A valine on a strand of the target, the ribosomal processing cysteine protease Prp from a Bacillota bacterium, meets the starting nanobody in two ways. It offers a hydrophobic contact to the CDR1 loop and backbone hydrogen bonds to CDR3. The structures and binding effects described here all come from computation rather than measurement.

Target: MTKIRLFFNGNDIIGFSAEGHTGFADRGEDIVCAAISVLTQTAVIGLQQELGLKVDVEIKDGLLQCRLPVQVDDRLWQQSQVILRVMYAGLRAILQEYGKQYLDIEEVEQCG

Starting nanobody: QVQLVESGGGLVQAGGSLRLSCAASGFTFIIFNMGWYRQAPGKEREFVAAISATGDDTYYADSVKGRFTISRDNAKNTVYLQMNSLKPEDTAVYYCAVLNSSGRLGEQKPAYWGQGTQVTVSS

In silico complex, binder last:
């Protein structure tokens, strides 16, 4: 099972974390893990390469964490939200198709 | 599983050149900043150079500026260190590292290390 946490400040996504293994299959049948990985990593690629944002990308204890920078002009910020909401929509579609034994999505409100 | 495998080390005369390679696998290479470190006998591992995930930004330790060039090929998941005008002081085991991107390039902490490759510069 993969656990995704989306970090929110109000209606805005400010980051996410991804951890775990889907348990769907170890070899050619682990397509749920692959789909989740493509969605999350493509979002990071979009933020870094298409928008030029200096995203914090960290690995801690087998958990991948991504956080947006704090000083972003309004237009780039809105574009980052499109990228992250497309990622979120794809993750929700995977969750709907395969169920919670493969993917759990948690929304986490960030104080401060 | 993250794997970093350095190659291209060896023995070279002072003033010579070497090109180090670091083959990366087991993670999405293109989203991470990468670095080179080195450790001489009896000394602590020290920073050499860093490069951003896109390759657009680089940073060098003062001791290697103008002589070393870090680069990356994101299609091949490989980081390079071109070392020119080598000095005996450059003798060390050179390590490739995956960097956590908190802070400025050059101040970022390594998350994973390679096995290292020996570089020996004779006078």
């Amino acid at each position: 099972m993969t656990k995704i946490r989306l970090f929110f400040n109000g209606n805005d996504i400010i980051g996410f974390s991804a951890e775990g293994h889907t348990g769907f299959a170890d070899r050619g049948e682990d397509i749920v893990c692959a789909a989740i990985s493509v969605l999350t990593q493509t979002a990071v690629i979009g933020l870094q390469q298409e928008l030029g944002l200096k995203v914090d990308v960290e690995i801690k204890d087998g958990l991948l964490q991504c956080r947006l920078p704090v000083q972003v002009d309004d237009r780039l910020w809105q574009q980052s939200q499109v990228i992250l909401r497309v990622m979120y929509a794809g993750l929700r579609a995977i969750l709907q198709e395969y169920g919670k034994q493969y993917l759990d999505i948690e929304e986490v409100e960030q104080c401060g | 599983q993250v794997q970093l495998v350095e190659s291209g080390g060896g023995l070279v005369q002072a003033g010579g050149s070497l090109r180090l390679s670091c083959a990366a696998s087991g993670f999405t290479f293109i989203i991470f900043n990468m670095g080179w470190y080195r450790q001489a006998p009896g000394k602590e591992r020290e920073f050499v150079a860093a490069i951003s995930a896109t390759g657009d930004d680089t940073y060098y330790a003062d001791s290697v500026k103008g002589r070393f060039t870090i680069s990356r090929d994101n299609a091949k998941n490989t980081v390079y260190l071109q070392m020119n005008s080598l000095k005996p002081e450059d003798t060390a085991v050179y390590y490739c590292a995956v960097l956590n991107s908190s802070g400025r390039l050059g101040e970022q902490k390594p998350a994973y290390w390679g096995q290292g490759t020996q570089v020996t510069v004779s006078s």

Numbering runs sequentially along each chain, not by an antibody scheme. The valine is the target's Val57, and a helix bearing Gln41, Val44, Ile45 and Gln48 lies nearby. Mutations are always in the nanobody, and each mutant is compared with the parent sequence, the best design so far.

## Mutant 1: F32I/S102Y

In CDR1, Phe32 rests against the target's Val57, Ile59 and Leu64, while Ser102 in CDR3 hydrogen-bonds to the target's Glu58. The mutant is expected to be a much weaker binder. No reliable binding geometry emerges, so we cannot trace the loss to either position.

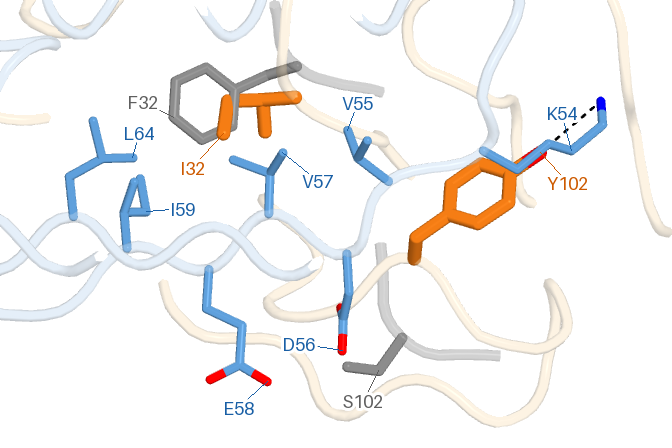
F32I/S102Y near target Val57, Glu58, Ile59 and Leu64, with old side chains gray, new ones orange and target residues blue. The close-ups each come from a single predicted structure, whose polar contacts are dashed; the text counts only contacts that most of the models share.

## Mutant 2: I31Y/N100L

Ile31 in CDR1 contacts the target's Val44, Ile45 and Val57, and its backbone bonds to Gln48. Asn100 in CDR3 lies against the target's Glu58 and hydrogen-bonds to the Ile59 backbone. Replacing both is computed to be strongly unfavorable, leaving the pose uncertain. Tyrosine may crowd the helix, and leucine lacks asparagine's hydrogen-bonding amide.

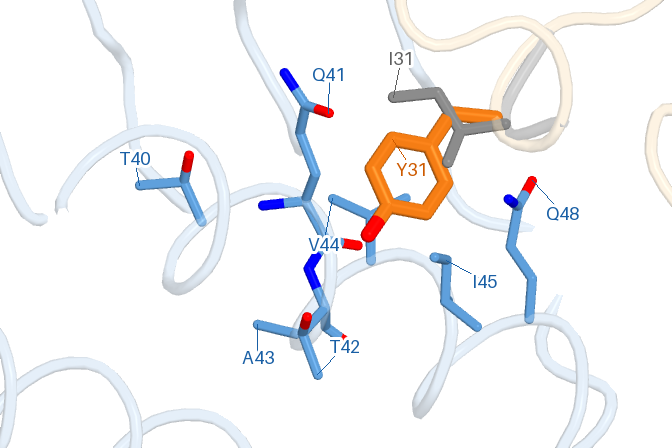
I31Y, laid onto the parent's pose, beside target Val44, Ile45 and Gln48.

## Mutant 3: S102Y

Here only Ser102, the partner of the target's Glu58, changes. This is expected to reduce affinity sharply, again without a dependable pose. Tyrosine alone is thus enough to account for the first mutant's result, though the cause is unclear.

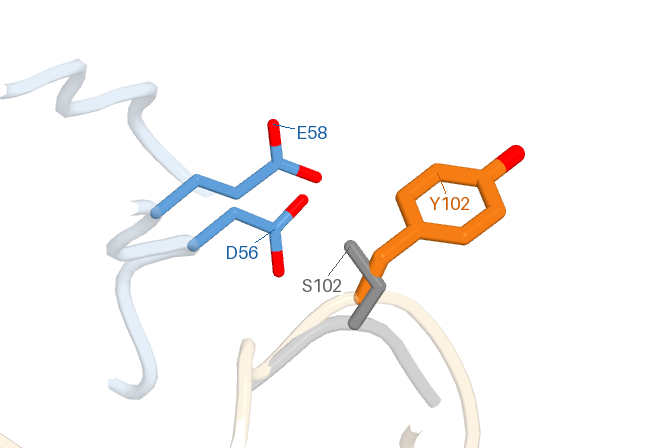
S102Y near target Asp56 and Glu58.

## Mutant 4: I31Y/F32L

Ile31 and Phe32 together cover hydrophobic residues of the target's helix and strand. The double mutation is computed to be highly unfavorable, and the nanobody cannot be placed with confidence. Tyr31 now features in two large losses, which makes it a suspect, but it is never tested alone.

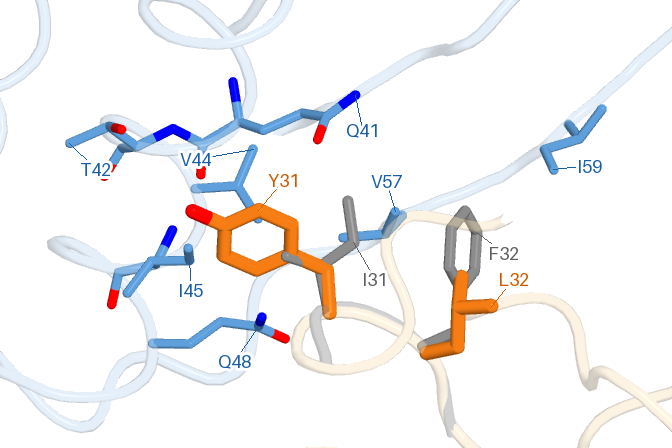
I31Y/F32L, laid onto the parent's pose, near target Val44, Ile45, Val57 and Ile59.

## Mutant 5: S101T

Ser101 in CDR3 hydrogen-bonds to the backbone of the target's Val55 and Val57, and also pairs with Val57 backbone to backbone. The threonine mutant is expected to be a weaker binder. It keeps the Val57 bonds but loses the one to Val55, perhaps because the added methyl fits poorly so close to the strand.

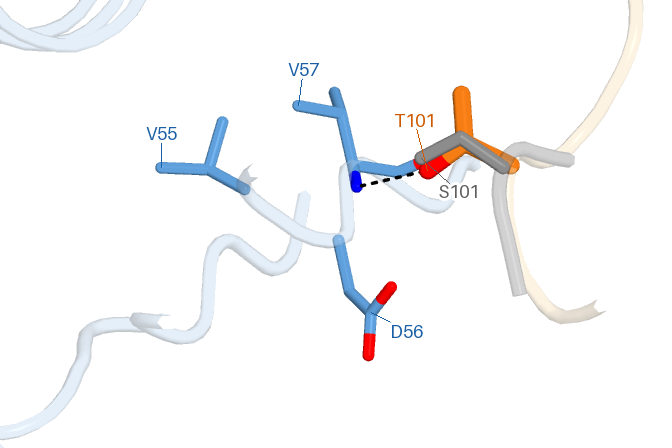
S101T beside target Val55, Asp56 and Val57.

## Mutant 6: S101L

Leucine replaces the same serine, whose hydroxyl reaches the target's backbone. A large reduction in affinity is expected, and no convincing pose is found. Leucine is bulkier and has no hydroxyl, and either difference could matter.

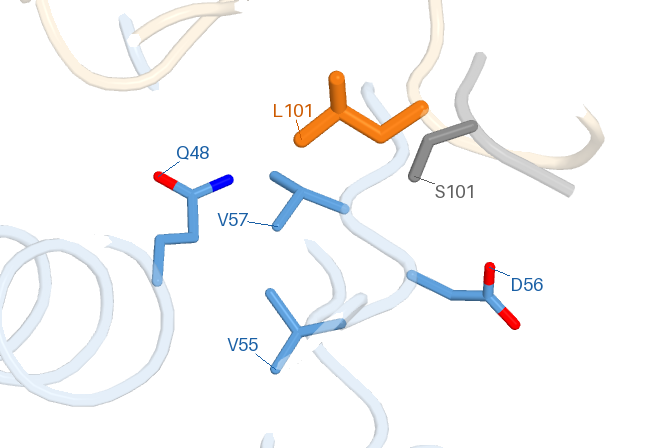
S101L near target Gln48, Val55 and Val57.

## Mutant 7: I31N/Y112P

Ile31 sits on the target's Val44, Ile45 and Val57, and Tyr112 in CDR3 leans on the target's Ile59. The pair is computed to be very unfavorable, with no trustworthy complex. Both mutations give up nonpolar surface, and proline may also distort the loop, but their effects cannot be separated.

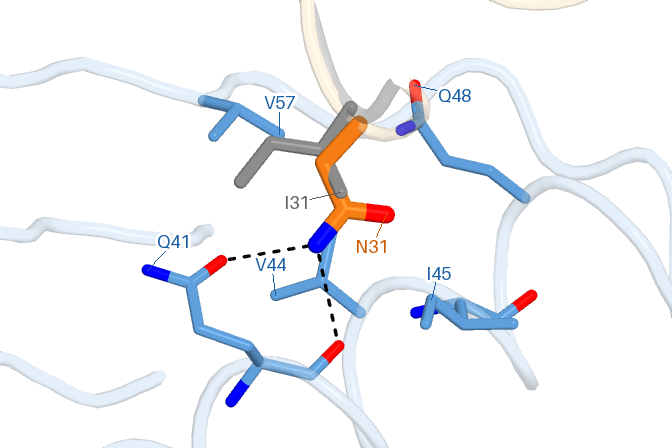
I31N near target Val44, Ile45, Gln48 and Val57.

## Mutant 8: S102Y/L105T

Ser102 bonds to the target's Glu58, whereas Leu105, further along CDR3, has no lasting contact with the target. This mutant is expected to be a much stronger binder, and it becomes the parent sequence.

Tyr102 hydrogen-bonds to the target's Glu58 and lies against both it and Asp56. The nanobody's Gly103 gains a backbone bond to that aspartate, and Arg104 reaches the target's Val70, although Ser101 loses one bond to the strand. Thr105 makes no steady contact, yet it is all that distinguishes this mutant from S102Y alone. It may let the loop accommodate tyrosine, which the contacts cannot confirm.

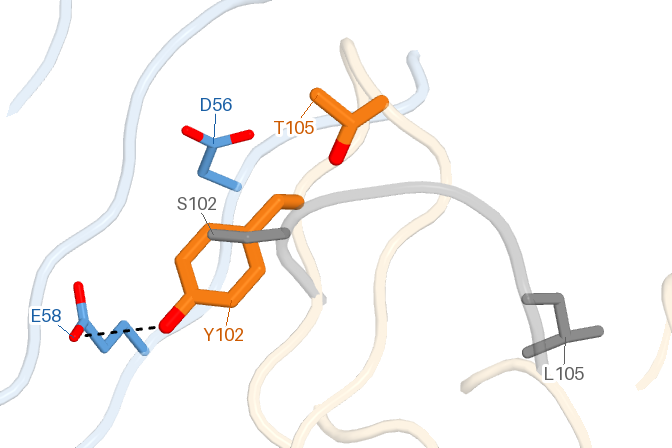
S102Y/L105T, with target Asp56 and Glu58.

## Mutant 9: R104P

Arg104 in CDR3 now lies against Val70, in a target loop. Proline here is computed to be unfavorable. It only grazes Val70, and Tyr102 loses contact with the target's Asp56, although Ser101 regains its bond. Proline's short reach or rigid backbone may be responsible.

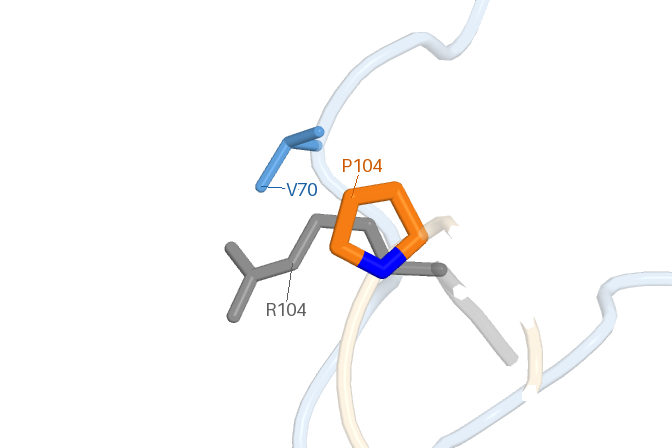
R104P beside target Val70.

## Mutant 10: T54H/S101L

Thr54 in CDR2 brushes the target's Gln48 and Gln49, and Ser101 pairs with the target's Val57 backbone. Together the mutations are expected to reduce affinity greatly. His54 contacts the target's Gln49 and Leu101 keeps the backbone pairing, but Tyr102 slips off the target's Asp56. Leucine is the likelier cause, given its earlier result alone.

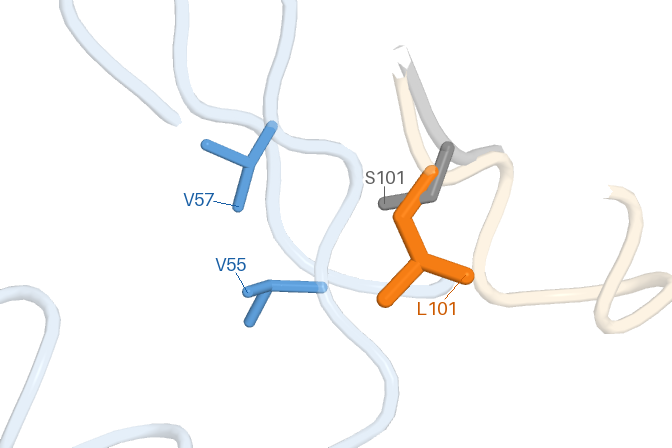
S101L beside target Val55 and Val57.

## Mutant 11: G103Y

Gly103 in CDR3 touches the target only through a backbone bond to Asp56. Tyrosine is expected to enhance affinity, and this mutant is the new parent sequence.

Tyr103 keeps that bond and lies against the target's Lys54 and Val55. Tyr102 gives up its contact with the target's Asp56, but Arg104 now packs there and adds a backbone bond, while Ser101 recovers its second bond to the target's Val57. The ring probably helps by covering nonpolar surface that glycine cannot reach.

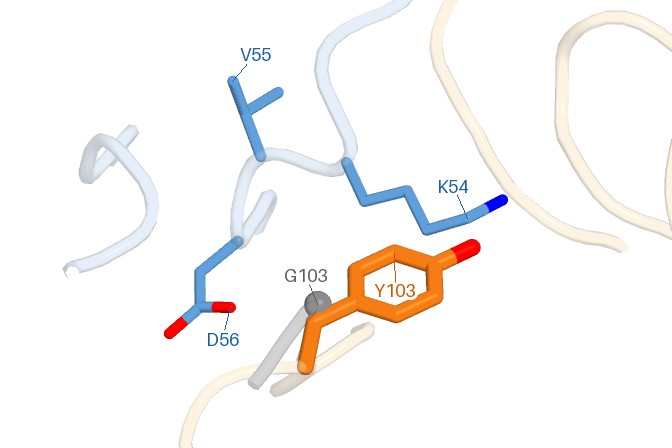
G103Y beside target Lys54, Val55 and Asp56.

## Mutant 12: T28I/S101R

Thr28 in CDR1 touches and hydrogen-bonds to the target's Gln41, and Ser101 bonds twice to the target's Val57. A far weaker binder is expected. Ile28 keeps the contact without the bond, Arg101 hardly meets the strand, and Arg104 lets go of the target's Asp56. Crowding at position 101 would fit the earlier mutants, though T28I may contribute.

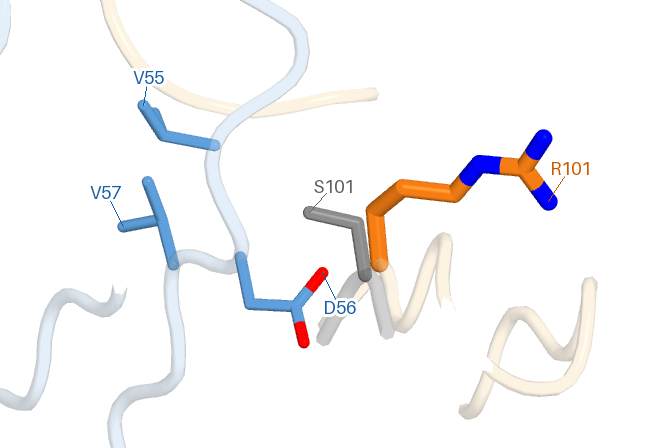
S101R near target Val55, Asp56 and Val57.

## Mutant 13: N100T/R104D

Asn100 engages the target's Glu58 and Ile59. Arg104 contacts the target's Asp56 and Val70, close to the like-charged Arg67. The combination is computed to be strongly unfavorable. Thr100 preserves asparagine's contacts, but Asp104 loses arginine's and puts a negative charge near the target's Asp56. Repulsion is a plausible cause, though neither mutation is isolated.

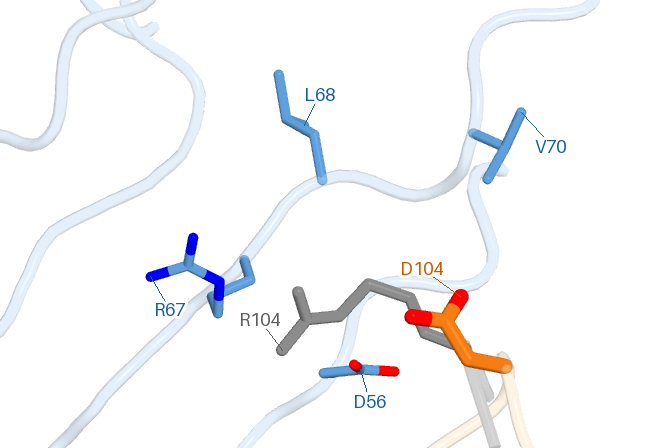
R104D near target Asp56, Arg67 and Val70.

## Mutant 14: G26N

Gly26 in CDR1 has no regular partner on the target. Asparagine is expected to leave affinity about the same, and the parent sequence stays. It finds no partner either, consistent with a position outside the interface.

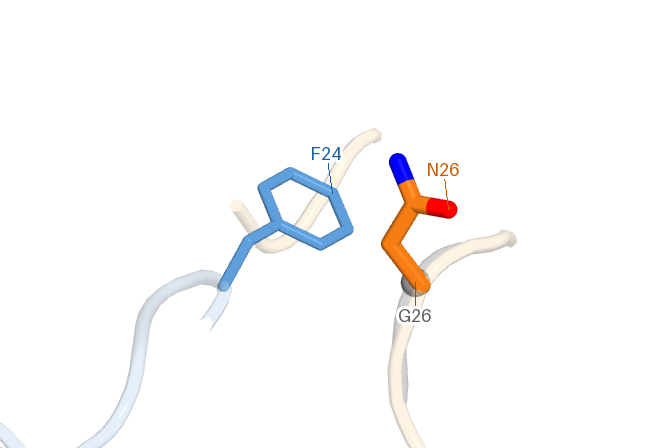
G26N, with target Phe24.

## Mutant 15: F32I

In the parent sequence, Phe32 contacts the target's Val57 and Ile59. The mutation is computed to be roughly neutral and is not carried forward. Ile32 touches only Ile59, which the nanobody's Phe27 and Val98 now reach too, possibly making up for the missing ring.

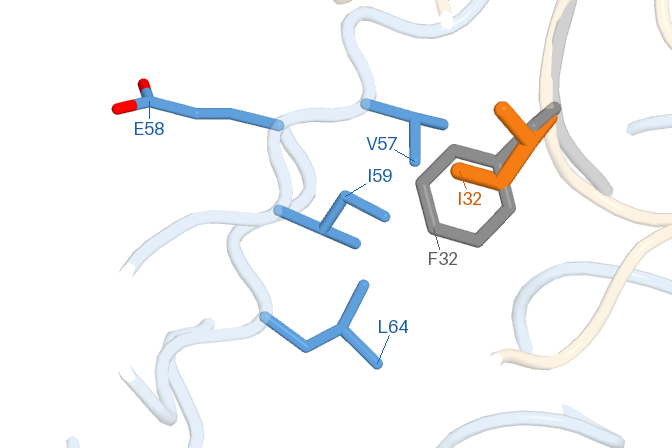
F32I near target Val57, Ile59 and Leu64.

## Mutant 16: Y102F

Tyr102 both lies against and hydrogen-bonds to the target's Glu58. Removing its hydroxyl is expected to make little difference to affinity, so tyrosine stays. Phe102 keeps the packing without the bond, suggesting that the ring matters more than the hydroxyl.

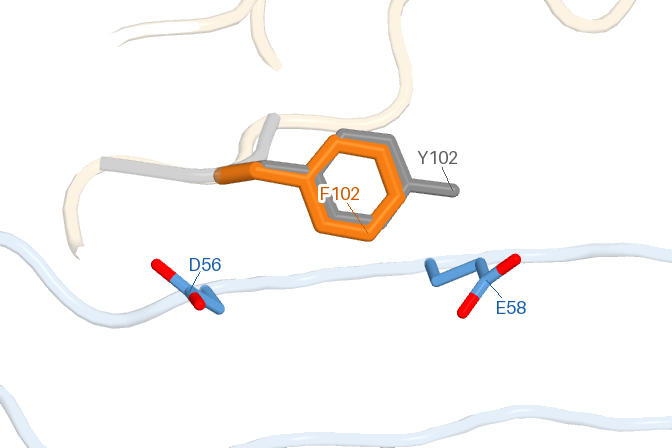
Y102F beside target Asp56 and Glu58.

## Mutant 17: F32M/Y103I

Phe32 covers the target's Val57 and Ile59, while Tyr103 covers its Lys54 and Val55. This mutant is expected to be a weaker binder. Met32 retains both contacts. Ile103 keeps the backbone bond to the target's Asp56 but shifts its packing from Lys54 to that aspartate, which Arg104 releases. These changes point to position 103, without excluding methionine.

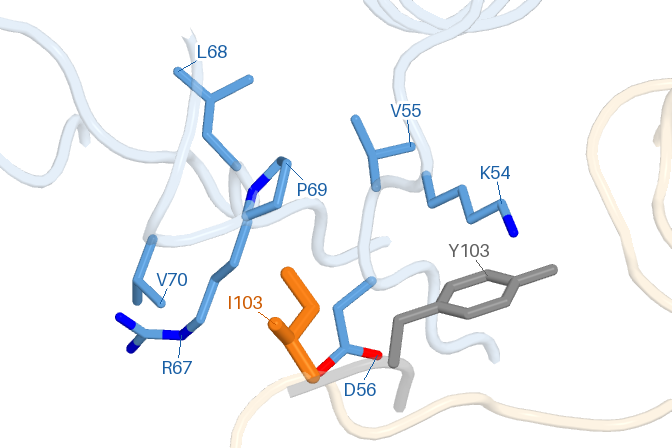
Y103I near target Lys54, Val55 and Asp56.

## Mutant 18: T54G

Thr54 in CDR2 now rests on Gln48 of the target's helix. Glycine is computed to be unfavorable. The contact disappears with the side chain, and extra loop flexibility may add to the cost.

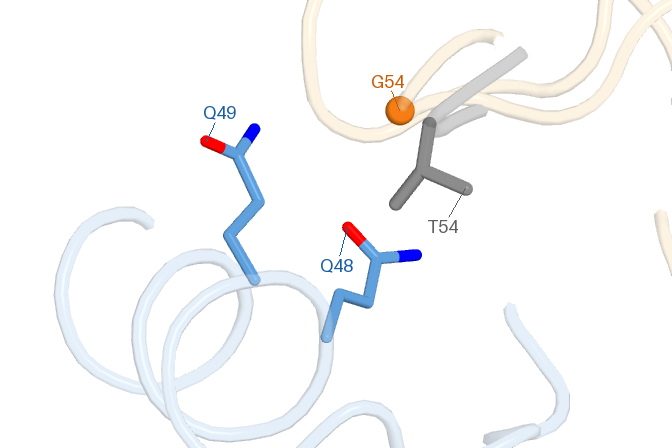
T54G near target Gln48 and Gln49.

## Mutant 19: D57W

The nanobody's Asp57, in CDR2, forms a salt bridge with the target's Lys54. Tryptophan is expected to reduce affinity severely. It makes no stable contact, and Arg104 also leaves the target's Asp56. The lost charge pair is the simplest explanation, though bulk may play a part.

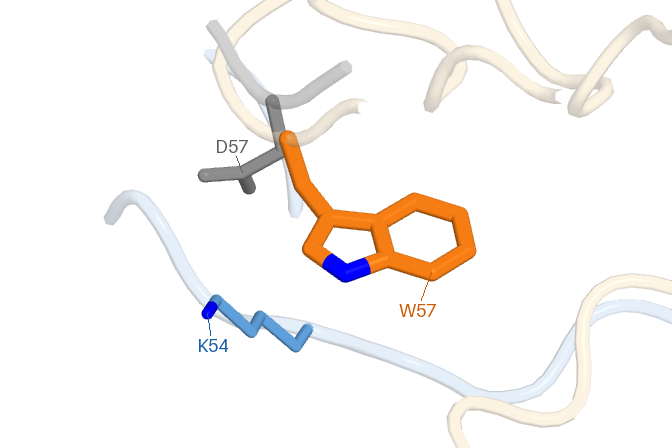
D57W near target Lys54.

## What the target wants from a binder

The best design is mutant 11, carrying S102Y/G103Y/L105T. It has a confidently modelled interface and is expected to be a much stronger binder than the starting nanobody.

Final sequence: QVQLVESGGGLVQAGGSLRLSCAASGFTFIIFNMGWYRQAPGKEREFVAAISATGDDTYYADSVKGRFTISRDNAKNTVYLQMNSLKPEDTAVYYCAVLNSYYRTGEQKPAYWGQGTQVTVSS

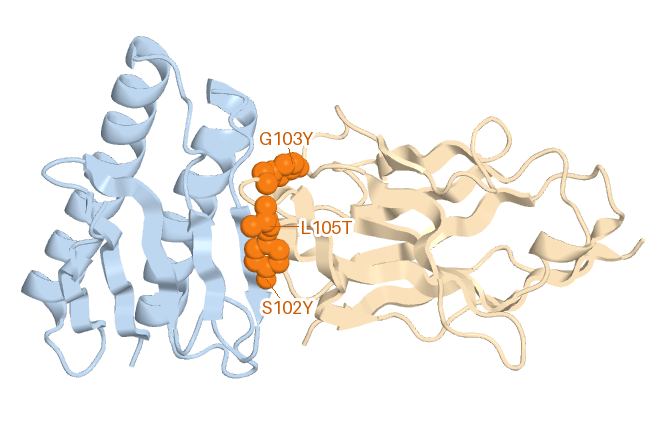
The final complex, with the target pale blue, the nanobody pale orange and the side chains of S102Y/G103Y/L105T as orange spheres.

The predictions favor a CDR3 that hydrogen-bonds along the target's backbone and covers the neighboring side chains. That means a small serine at nanobody position 101, an aromatic ring at 102 together with Thr105, tyrosine at 103 over the target's Lys54 and Val55, and arginine at 104 against its Asp56 and Val70.

In CDR1 they favor hydrophobic side chains facing the target's Val44, Ile45, Val57 and Ile59, with isoleucine retained at 31 and either phenylalanine or isoleucine at 32. In CDR2 they favor Thr54 against the target's Gln48 and an acidic Asp57 opposite its Lys54. The nanobody's Thr28, Ile30, Asn100 and Tyr112 also make contacts, but none is tested alone.

The predictions argue against larger residues at 101, proline at 104, glycine at 54, tryptophan at 57, and Tyr102 while Leu105 remains. Less certainly, they also disfavor tyrosine or asparagine at 31 and a negative charge beside the target's Asp56.